# Nanobody variants against a bacterial tetratricopeptide repeat protein

The nanobody covered a mostly helical surface at the C-terminal end of a bacterial tetratricopeptide repeat-containing protein sequence, which may be one domain of the full protein. Acidic side chains lay among nonpolar ones across this patch. Every structure and outcome here reflects how a prediction model saw the interface, and none was measured in a laboratory.

Target sequence: MEKRLAMLENLTSSGKADAFAWYALALEYKSKGRIDDALQTFSTLRDKDPGYIPMYLMAGSMLVEAGREDEARTWLHDGIERASAAGNAHARDEMTALLESIA

Starting nanobody: EVQLLESGGGEVQPGGSLRLSCAASGFTFSNYGMSWYRQAPGKQREWVSTILRTGYTYYAESVKGRFTISRDNAKNTLYLQMSSLRAEDTAVYYCAKMEIIRRGGGVYARGYSYWGQGTLVTVKP

Backbone model:
Amino acid sequence: MEKRLAMLENLTSSGKADAFAWYALALEYKSKGRIDDALQTFSTLRDKDPGYIPMYLMAGSMLVEAGREDEARTWLHDGIERASAAGNAHARDEMTALLESIA
Amino acid sequence: EVQLLESGGGEVQPGGSLRLSCAASGFTFSNYGMSWYRQAPGKQREWVSTILRTGYTYYAESVKGRFTISRDNAKNTLYLQMSSLRAEDTAVYYCAKMEIIRRGGGVYARGYSYWGQGTLVTVKP
């Protein structure tokens, strides 16, 4: 039950984790309803790899579902800017639609 | 009936400026995001810029810093101020009304069912 979370916590504390490992940890916290832990993990990932586009949609979507719309807007705005700069039309459009849906 | 009418296109020298307008009617303009797209002959339609109903603006990397999207909700009008124009900006420019399509499971998509007829911008070589 908690083996996956413990493994991800150990991996990310080891100093050898890549962006995907941090992303997976954030998603594991999210799946367990630990929204603030997930958000802190996404924030750490953003500090390490601000170009990891998938985290912006996931963090934003999580915050919308939790009713934390002002925080969600910040994540989605940043994500749209990053996706646009990277030429990632699909991610840009998806985050734009989500952001407009809560405006 | 939704109508979108672009204007302001024309011929311009490289480095020049133009301001495009899009007059909107048939819907509550302030409730919707709006976008500019462009299409050069023989090419696919390309996203240029979006302004959300909240006023947030976004730009394609190729136009960032040179183009400014804005809206006047009292006049039901969308604008695109273009500066530092280049030959690759030559295209027919279209405005479009954004529609949000909820797919379920928290997934959303942008849809555009209503487009203007376009206004031609030609940047001379």

Residues are numbered sequentially along each chain, without an antibody numbering scheme. The starting nanobody was the first running best.

## 1. Methionine 98 to arginine

Changing the binder's methionine 98 to arginine was expected to give a much weaker binder. Met98, in CDR3, had rested against target Glu100, and the variant could not be placed with confidence. Although arginine complements glutamate in charge, its bulky, charged tip may have fitted this space poorly.

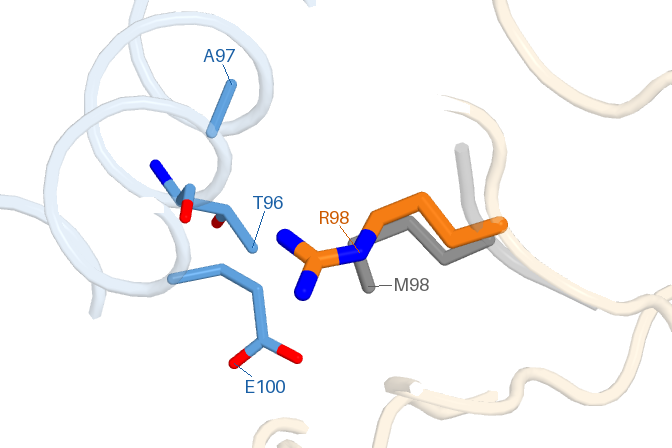
Methionine 98 to arginine, overlaid on the earlier pose, with the old side chain gray, the new one orange, and target Thr96, Ala97 and Glu100 blue. Here and below, any dashes link polar atoms that lie close in one sampled model; the description keeps to bonds found in a majority of the models.

## 2. Arginine 53 to phenylalanine and tyrosine 58 to phenylalanine

With arginine 53 and tyrosine 58 in CDR2 both changed to phenylalanine, a far weaker binder was expected. Arg53 had formed backbone hydrogen bonds with target Glu100, and Tyr58 a hydrogen bond to target His77. No reliable pose emerged. Both replacements removed polar groups, but their effects could not be separated.

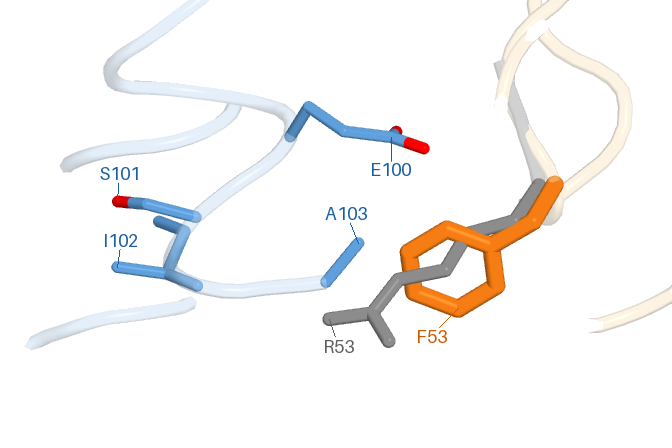
Arginine 53 to phenylalanine, overlaid on the earlier pose, near target Glu100 and Ala103.

## 3. Isoleucine 100 to leucine and arginine 110 to aspartate

Mutating isoleucine 100 to leucine and arginine 110 to aspartate, both in CDR3, was expected to weaken binding. Ile100 had touched target Ala97 and Glu100, while Arg110 had formed a salt bridge with target Asp93, close to the target's like-charged Arg92. The new arrangement was uncertain. Repulsion from Asp93 was plausible, but the leucine may also have mattered.

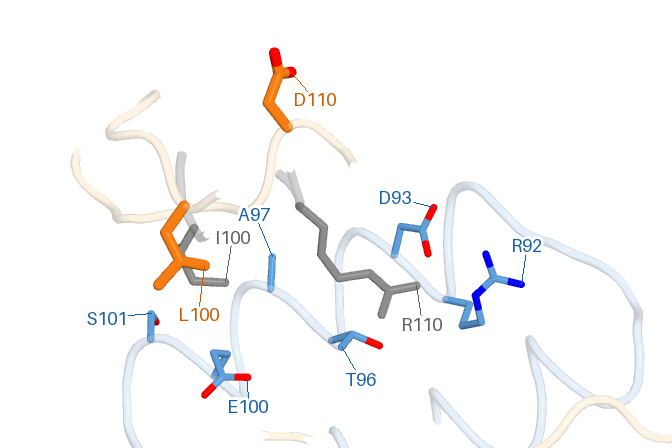
Isoleucine 100 to leucine and arginine 110 to aspartate, with target Arg92, Asp93, Ala97 and Glu100.

## 4. Arginine 110 to glutamate and tyrosine 112 to aspartate

The variant combining arginine 110 to glutamate with tyrosine 112 to aspartate was expected to be a weaker binder. It gave up the arginine that paired with target Asp93 and had no dependable pose. Binder Tyr112 had made no consistent target contact, though replacing it could have disturbed the loop.

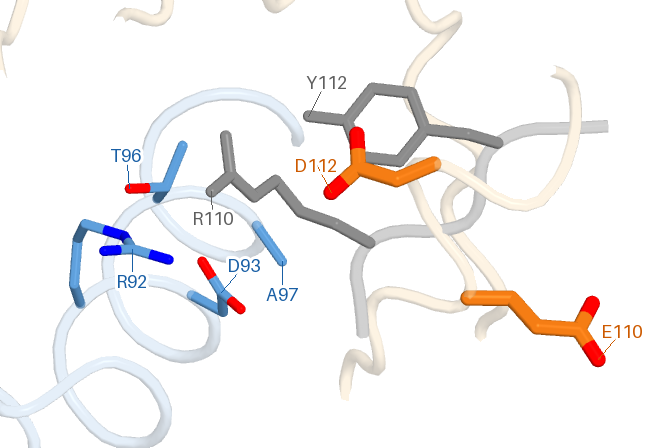
Arginine 110 to glutamate and tyrosine 112 to aspartate, with target Arg92, Asp93 and Thr96.

## 5. Isoleucine 100 to lysine

A weaker binder was expected from isoleucine 100 to lysine. The isoleucine had lain against target Ala97 and Glu100, and the lysine's contacts could not be established. A long, charged chain probably suited the methyl group of Ala97 poorly, despite the nearby glutamate.

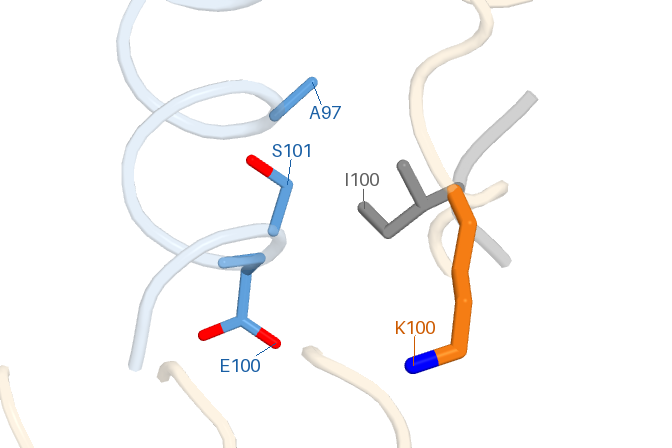
Isoleucine 100 to lysine, beside target Ala97, Glu100 and Ser101.

## 6. Arginine 53 to asparagine

Arginine 53 to asparagine was expected to make a much weaker binder. Besides hydrogen bonding, Arg53 had packed against target Glu100 and Ala103, and without it the nanobody's position was uncertain. Asparagine can donate hydrogen bonds too, but may have lacked the reach.

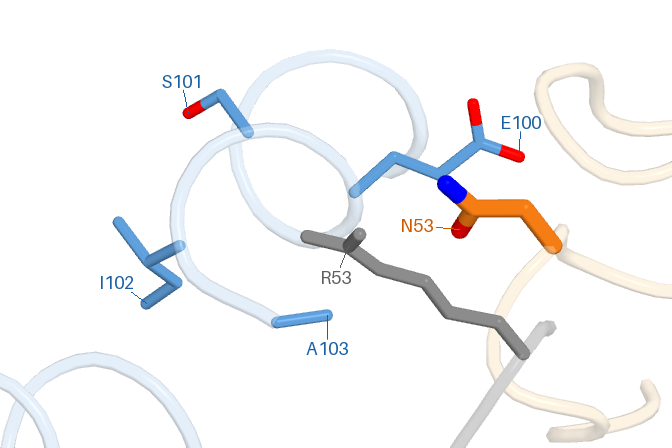
Arginine 53 to asparagine, near target Glu100, Ser101, Ile102 and Ala103.

## 7. Glycine 33 to lysine

In CDR1, glycine 33 to lysine produced a variant expected to be a far weaker binder. The glycine's backbone had hydrogen bonded to target Glu100, and no trustworthy pose remained. That close approach perhaps left no room for a side chain.

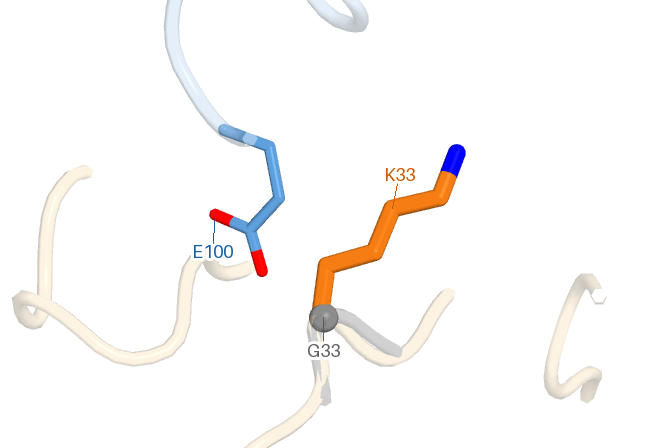
Glycine 33 to lysine, overlaid on the earlier pose, beside target Glu100.

## 8. Isoleucine 100 to valine and alanine 109 to leucine

Mutating isoleucine 100 to valine and alanine 109 to leucine was expected to give a stronger binder, and this variant became the running best. Val100 kept contact with target Ala97 but not Glu100. Ala109 had only grazed target Ala97, whereas Leu109 lay against target Asp93. Binder Tyr108 lost its contacts with target Ala97, Leu98 and Ser101, suggesting that CDR3 had resettled. This comparison alone could not assign the gain to either mutation.

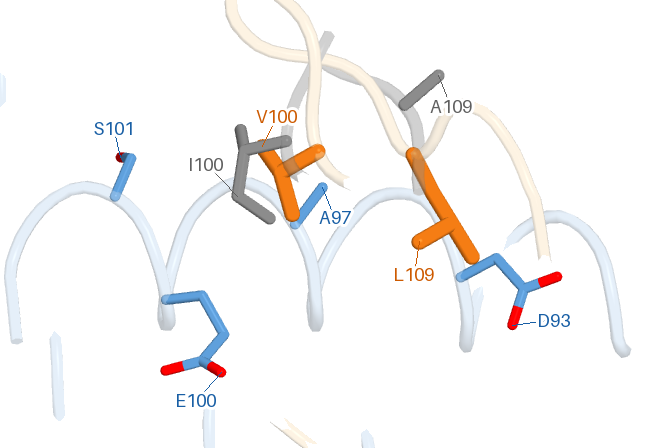
Isoleucine 100 to valine and alanine 109 to leucine, with target Asp93, Ala97 and Glu100.

## 9. Leucine 109 to tyrosine

Leucine 109 to tyrosine was expected to yield a weaker binder than the new running best. Packing against target Asp93 gave way to a marginal touch on Ala97. The rigid ring apparently could not settle where leucine had.

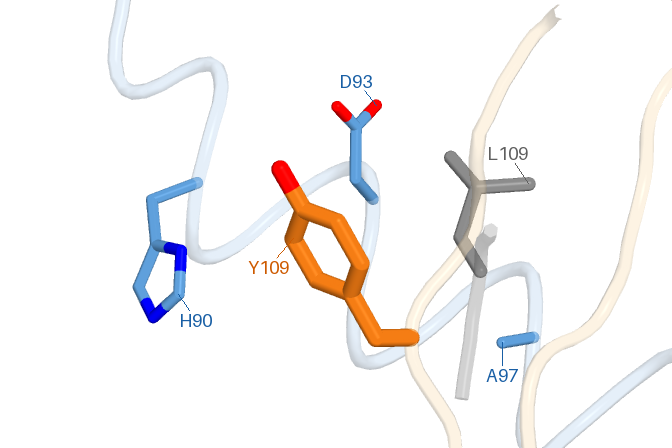
Leucine 109 to tyrosine, near target His90, Asp93 and Ala97.

## 10. Methionine 98 to arginine and valine 107 to isoleucine

Together, methionine 98 to arginine and valine 107 to isoleucine were expected to make a much weaker binder. Met98 had contacted target Thr96 and Glu100, and Val107 target Ala97 and Ser101. The variant could not be positioned reliably. The arginine was the likelier cause, given variant 1, and the isoleucine's own effect stayed unknown.

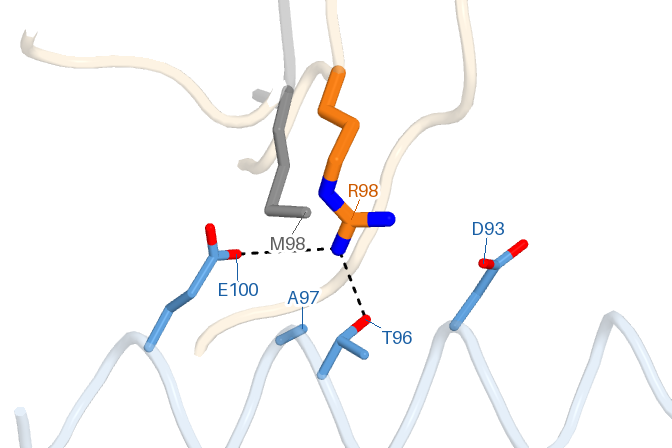
Methionine 98 to arginine, near target Asp93, Thr96 and Glu100.

## 11. Tyrosine 58 to glutamate

With tyrosine 58 changed to glutamate, the nanobody was expected to be a weaker binder. Tyr58 had hydrogen bonded to target His77 and lain across His77, Ile80 and Glu81. Glu58 hydrogen bonded to target Thr96 instead. Binder Tyr56 gained contact with target Ile80, but framework Trp47 lost target Ser84, and framework Lys64 lost its salt bridge to target Glu81. The new contacts seemingly did not make up for the old.

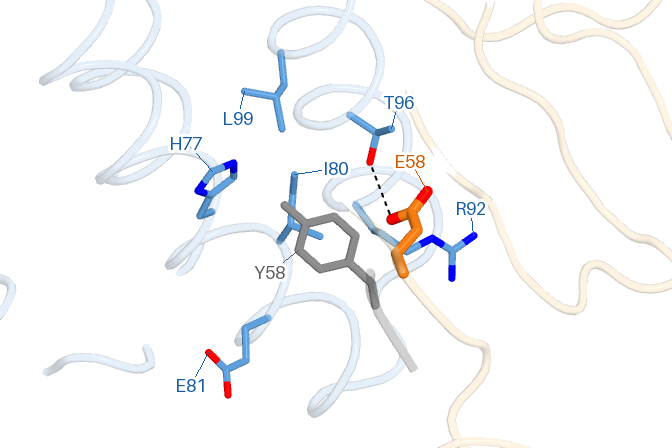
Tyrosine 58 to glutamate, with target His77, Ile80, Glu81 and Thr96.

## 12. Glycine 111 to aspartate

A stronger binder was expected from glycine 111 to aspartate, and this CDR3 mutation was carried forward. Neither residue touched the target consistently, and binder Val100 lost contact with target Ala97. The contacts did not explain the gain, although replacing a flexible glycine can restrict a loop's shape.

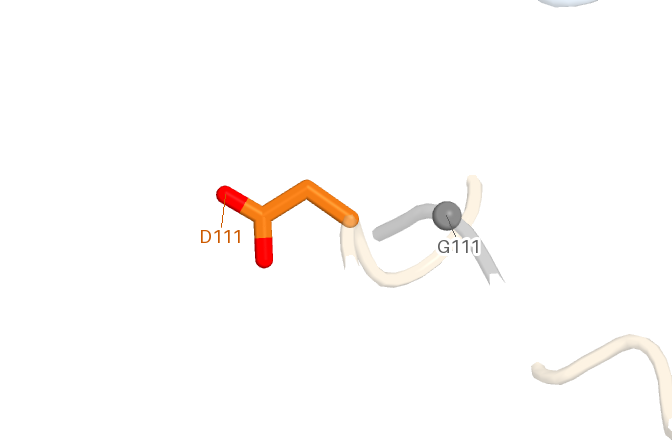
Glycine 111 to aspartate, with no target residue near enough to be drawn.

## 13. Leucine 109 to alanine

Returning leucine 109 to alanine was expected to give a far weaker binder. Leu109 had by then been packing against target Asp93 and Ala97, while alanine scarcely reached Ala97. Binder Val100 and Tyr108 regained contacts, but Trp47 and Val107 lost some, and Arg110 came near the positive charge of target Arg92. Leucine therefore seemed important to this version of the loop.

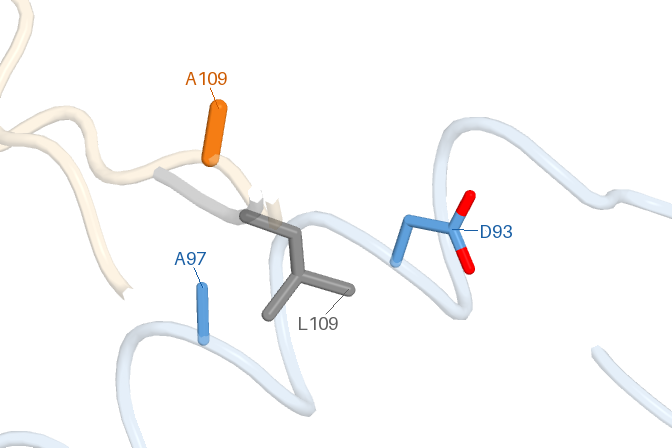
Leucine 109 to alanine, beside target Asp93 and Ala97.

## 14. Glycine 33 to serine

The glycine 33 to serine variant was expected to be a much weaker binder. Gly33 had still held its backbone hydrogen bond to target Glu100, and serine left the pose in doubt. Since a small side chain fared badly, as lysine had, the site probably required glycine's minimal size or backbone freedom.

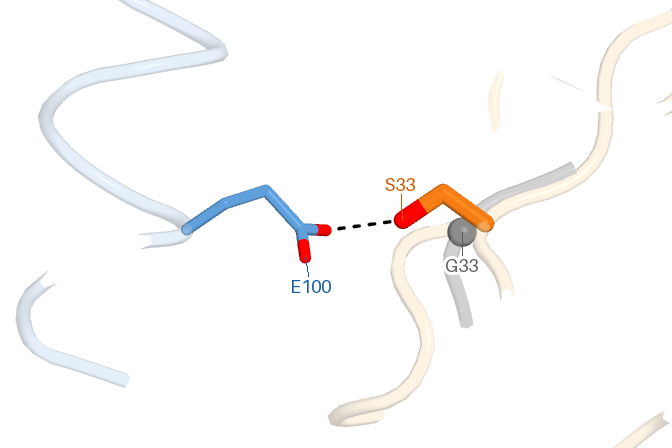
Glycine 33 to serine, beside target Glu100.

## 15. Arginine 110 to proline

Arginine 110 to proline was expected to make a stronger binder, which became the running best. Arg110 no longer had a steady target contact, so its original salt bridge was not at stake. Pro110 packed against target Asp93. Binder Val100 regained target Ala97, and Tyr108 regained target Ala97 and Leu98, while Val107 left Ala97 and Leu109 left both Asp93 and Ala97. Proline's ring may have held CDR3 in a better-fitting shape.

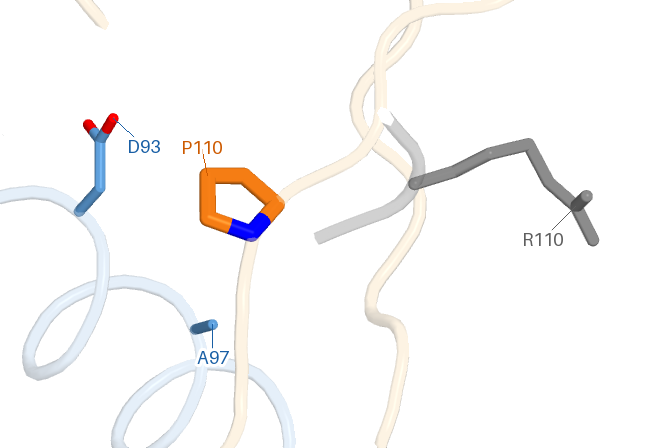
Arginine 110 to proline, with the old binder overlaid on the new pose, near target Asp93 and Ala97.

## 16. Leucine 109 to serine

Changing leucine 109 to serine was expected to give a comparable binder, and the running best kept leucine. Leu109 had been lying against target Glu94, whereas serine only brushed target Ala97. With Pro110 now covering target Asp93, a large side chain here may have mattered less than in variant 13.

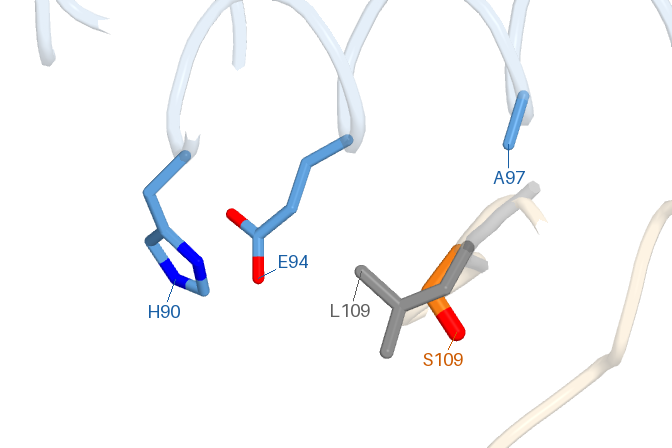
Leucine 109 to serine, near target His90, Glu94 and Ala97.

## 17. Valine 100 to leucine

The nanobody with valine 100 mutated to leucine was expected to be a weaker binder. Leucine kept valine's contacts with target Ala97 and Glu100 and added Ser101, so lost contacts did not explain the result. The longer side chain may have crowded the helix.

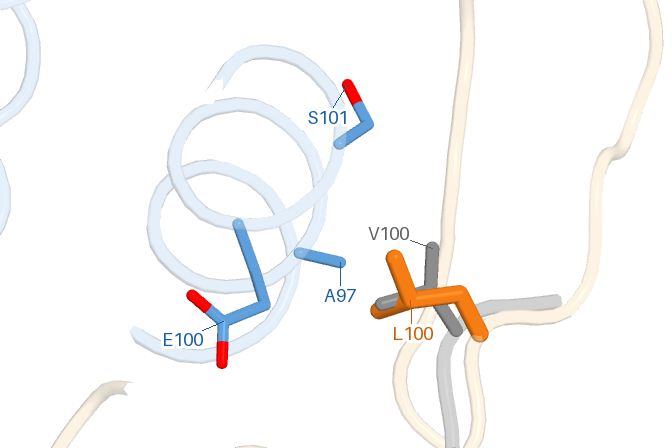
Valine 100 to leucine, beside target Ala97, Glu100 and Ser101.

## 18. Tyrosine 58 to aspartate

A far weaker binder was expected from tyrosine 58 to aspartate. A hydrogen bond to target Ser84 replaced the tyrosine's contacts with His77, Ile80 and Glu81. Binder Trp47, Lys64 and Met98 also parted from target Ser84, Glu81 and Thr96, respectively. The short acid probably could not span the patch, and Glu81 may have repelled it.

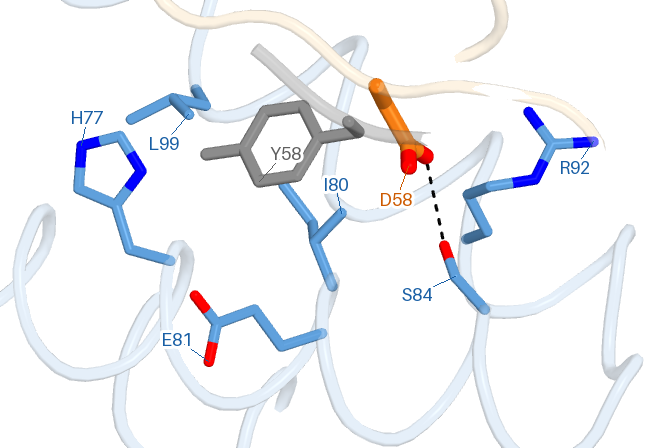
Tyrosine 58 to aspartate, with target His77, Ile80, Glu81 and Ser84.

## 19. Tyrosine 58 to arginine

Tyrosine 58 to arginine was expected to produce a much weaker binder. No convincing pose replaced the one in which tyrosine met target His77, Ile80 and Glu81. Both signs of charge had fared poorly here, suggesting that the patch preferred a neutral ring able to hydrogen bond.

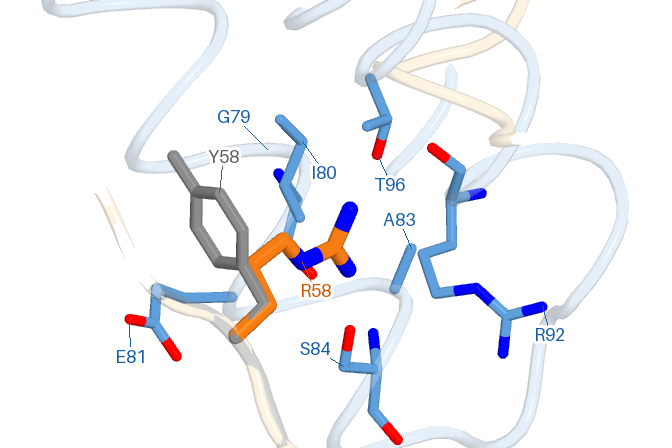
Tyrosine 58 to arginine, overlaid on the earlier pose, near target Ile80, Glu81, Ser84 and Arg92.

## The final design

Variant 15 was the best overall and was expected to be a far stronger binder than the starting nanobody, with a confidently predicted interface. Its mutations all lay in CDR3: isoleucine 100 to valine, alanine 109 to leucine, arginine 110 to proline and glycine 111 to aspartate.

Final sequence: EVQLLESGGGEVQPGGSLRLSCAASGFTFSNYGMSWYRQAPGKQREWVSTILRTGYTYYAESVKGRFTISRDNAKNTLYLQMSSLRAEDTAVYYCAKMEVIRRGGGVYLPDYSYWGQGTLVTVKP

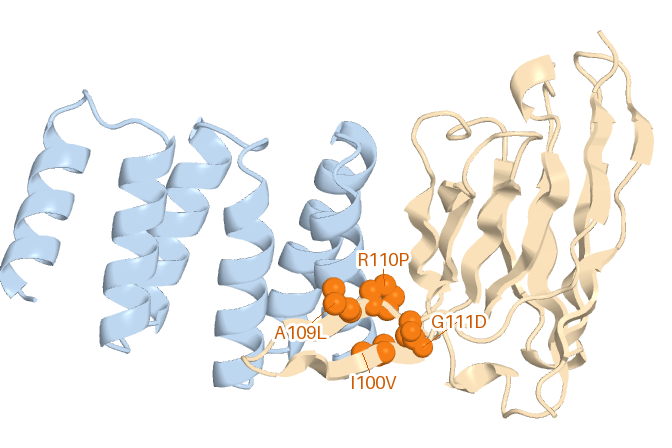
The final complex, with the target pale blue, the binder pale orange, and side chains that differ from the start as orange spheres.

## What the target wanted from a binder

Around target Glu100, the predictions favored keeping binder Gly33 for its backbone hydrogen bond, the long Arg53 for hydrogen bonding and packing, and the uncharged Met98. At target His77, Ile80 and Glu81 they favored Tyr58, with Lys64 supplying a salt bridge. Binder Trp47, Leu52, Thr54, Tyr56 and Tyr108 added packing, though these, like Lys64, were never mutated.

Along the target helix from Asp93 to Ser101, the predictions favored a compact valine at binder position 100 and proline at 110. Leucine at 109 outperformed alanine and tyrosine, although serine matched it once the proline was present. Aspartate at 111 helped without a steady contact.

The predictions disfavored side chains at binder position 33, charged replacements at 58, and leucine or lysine at 100. Charge matching alone was a poor guide: positive residues introduced at 33, 98 and 100, all near target Glu100, were each expected to weaken binding.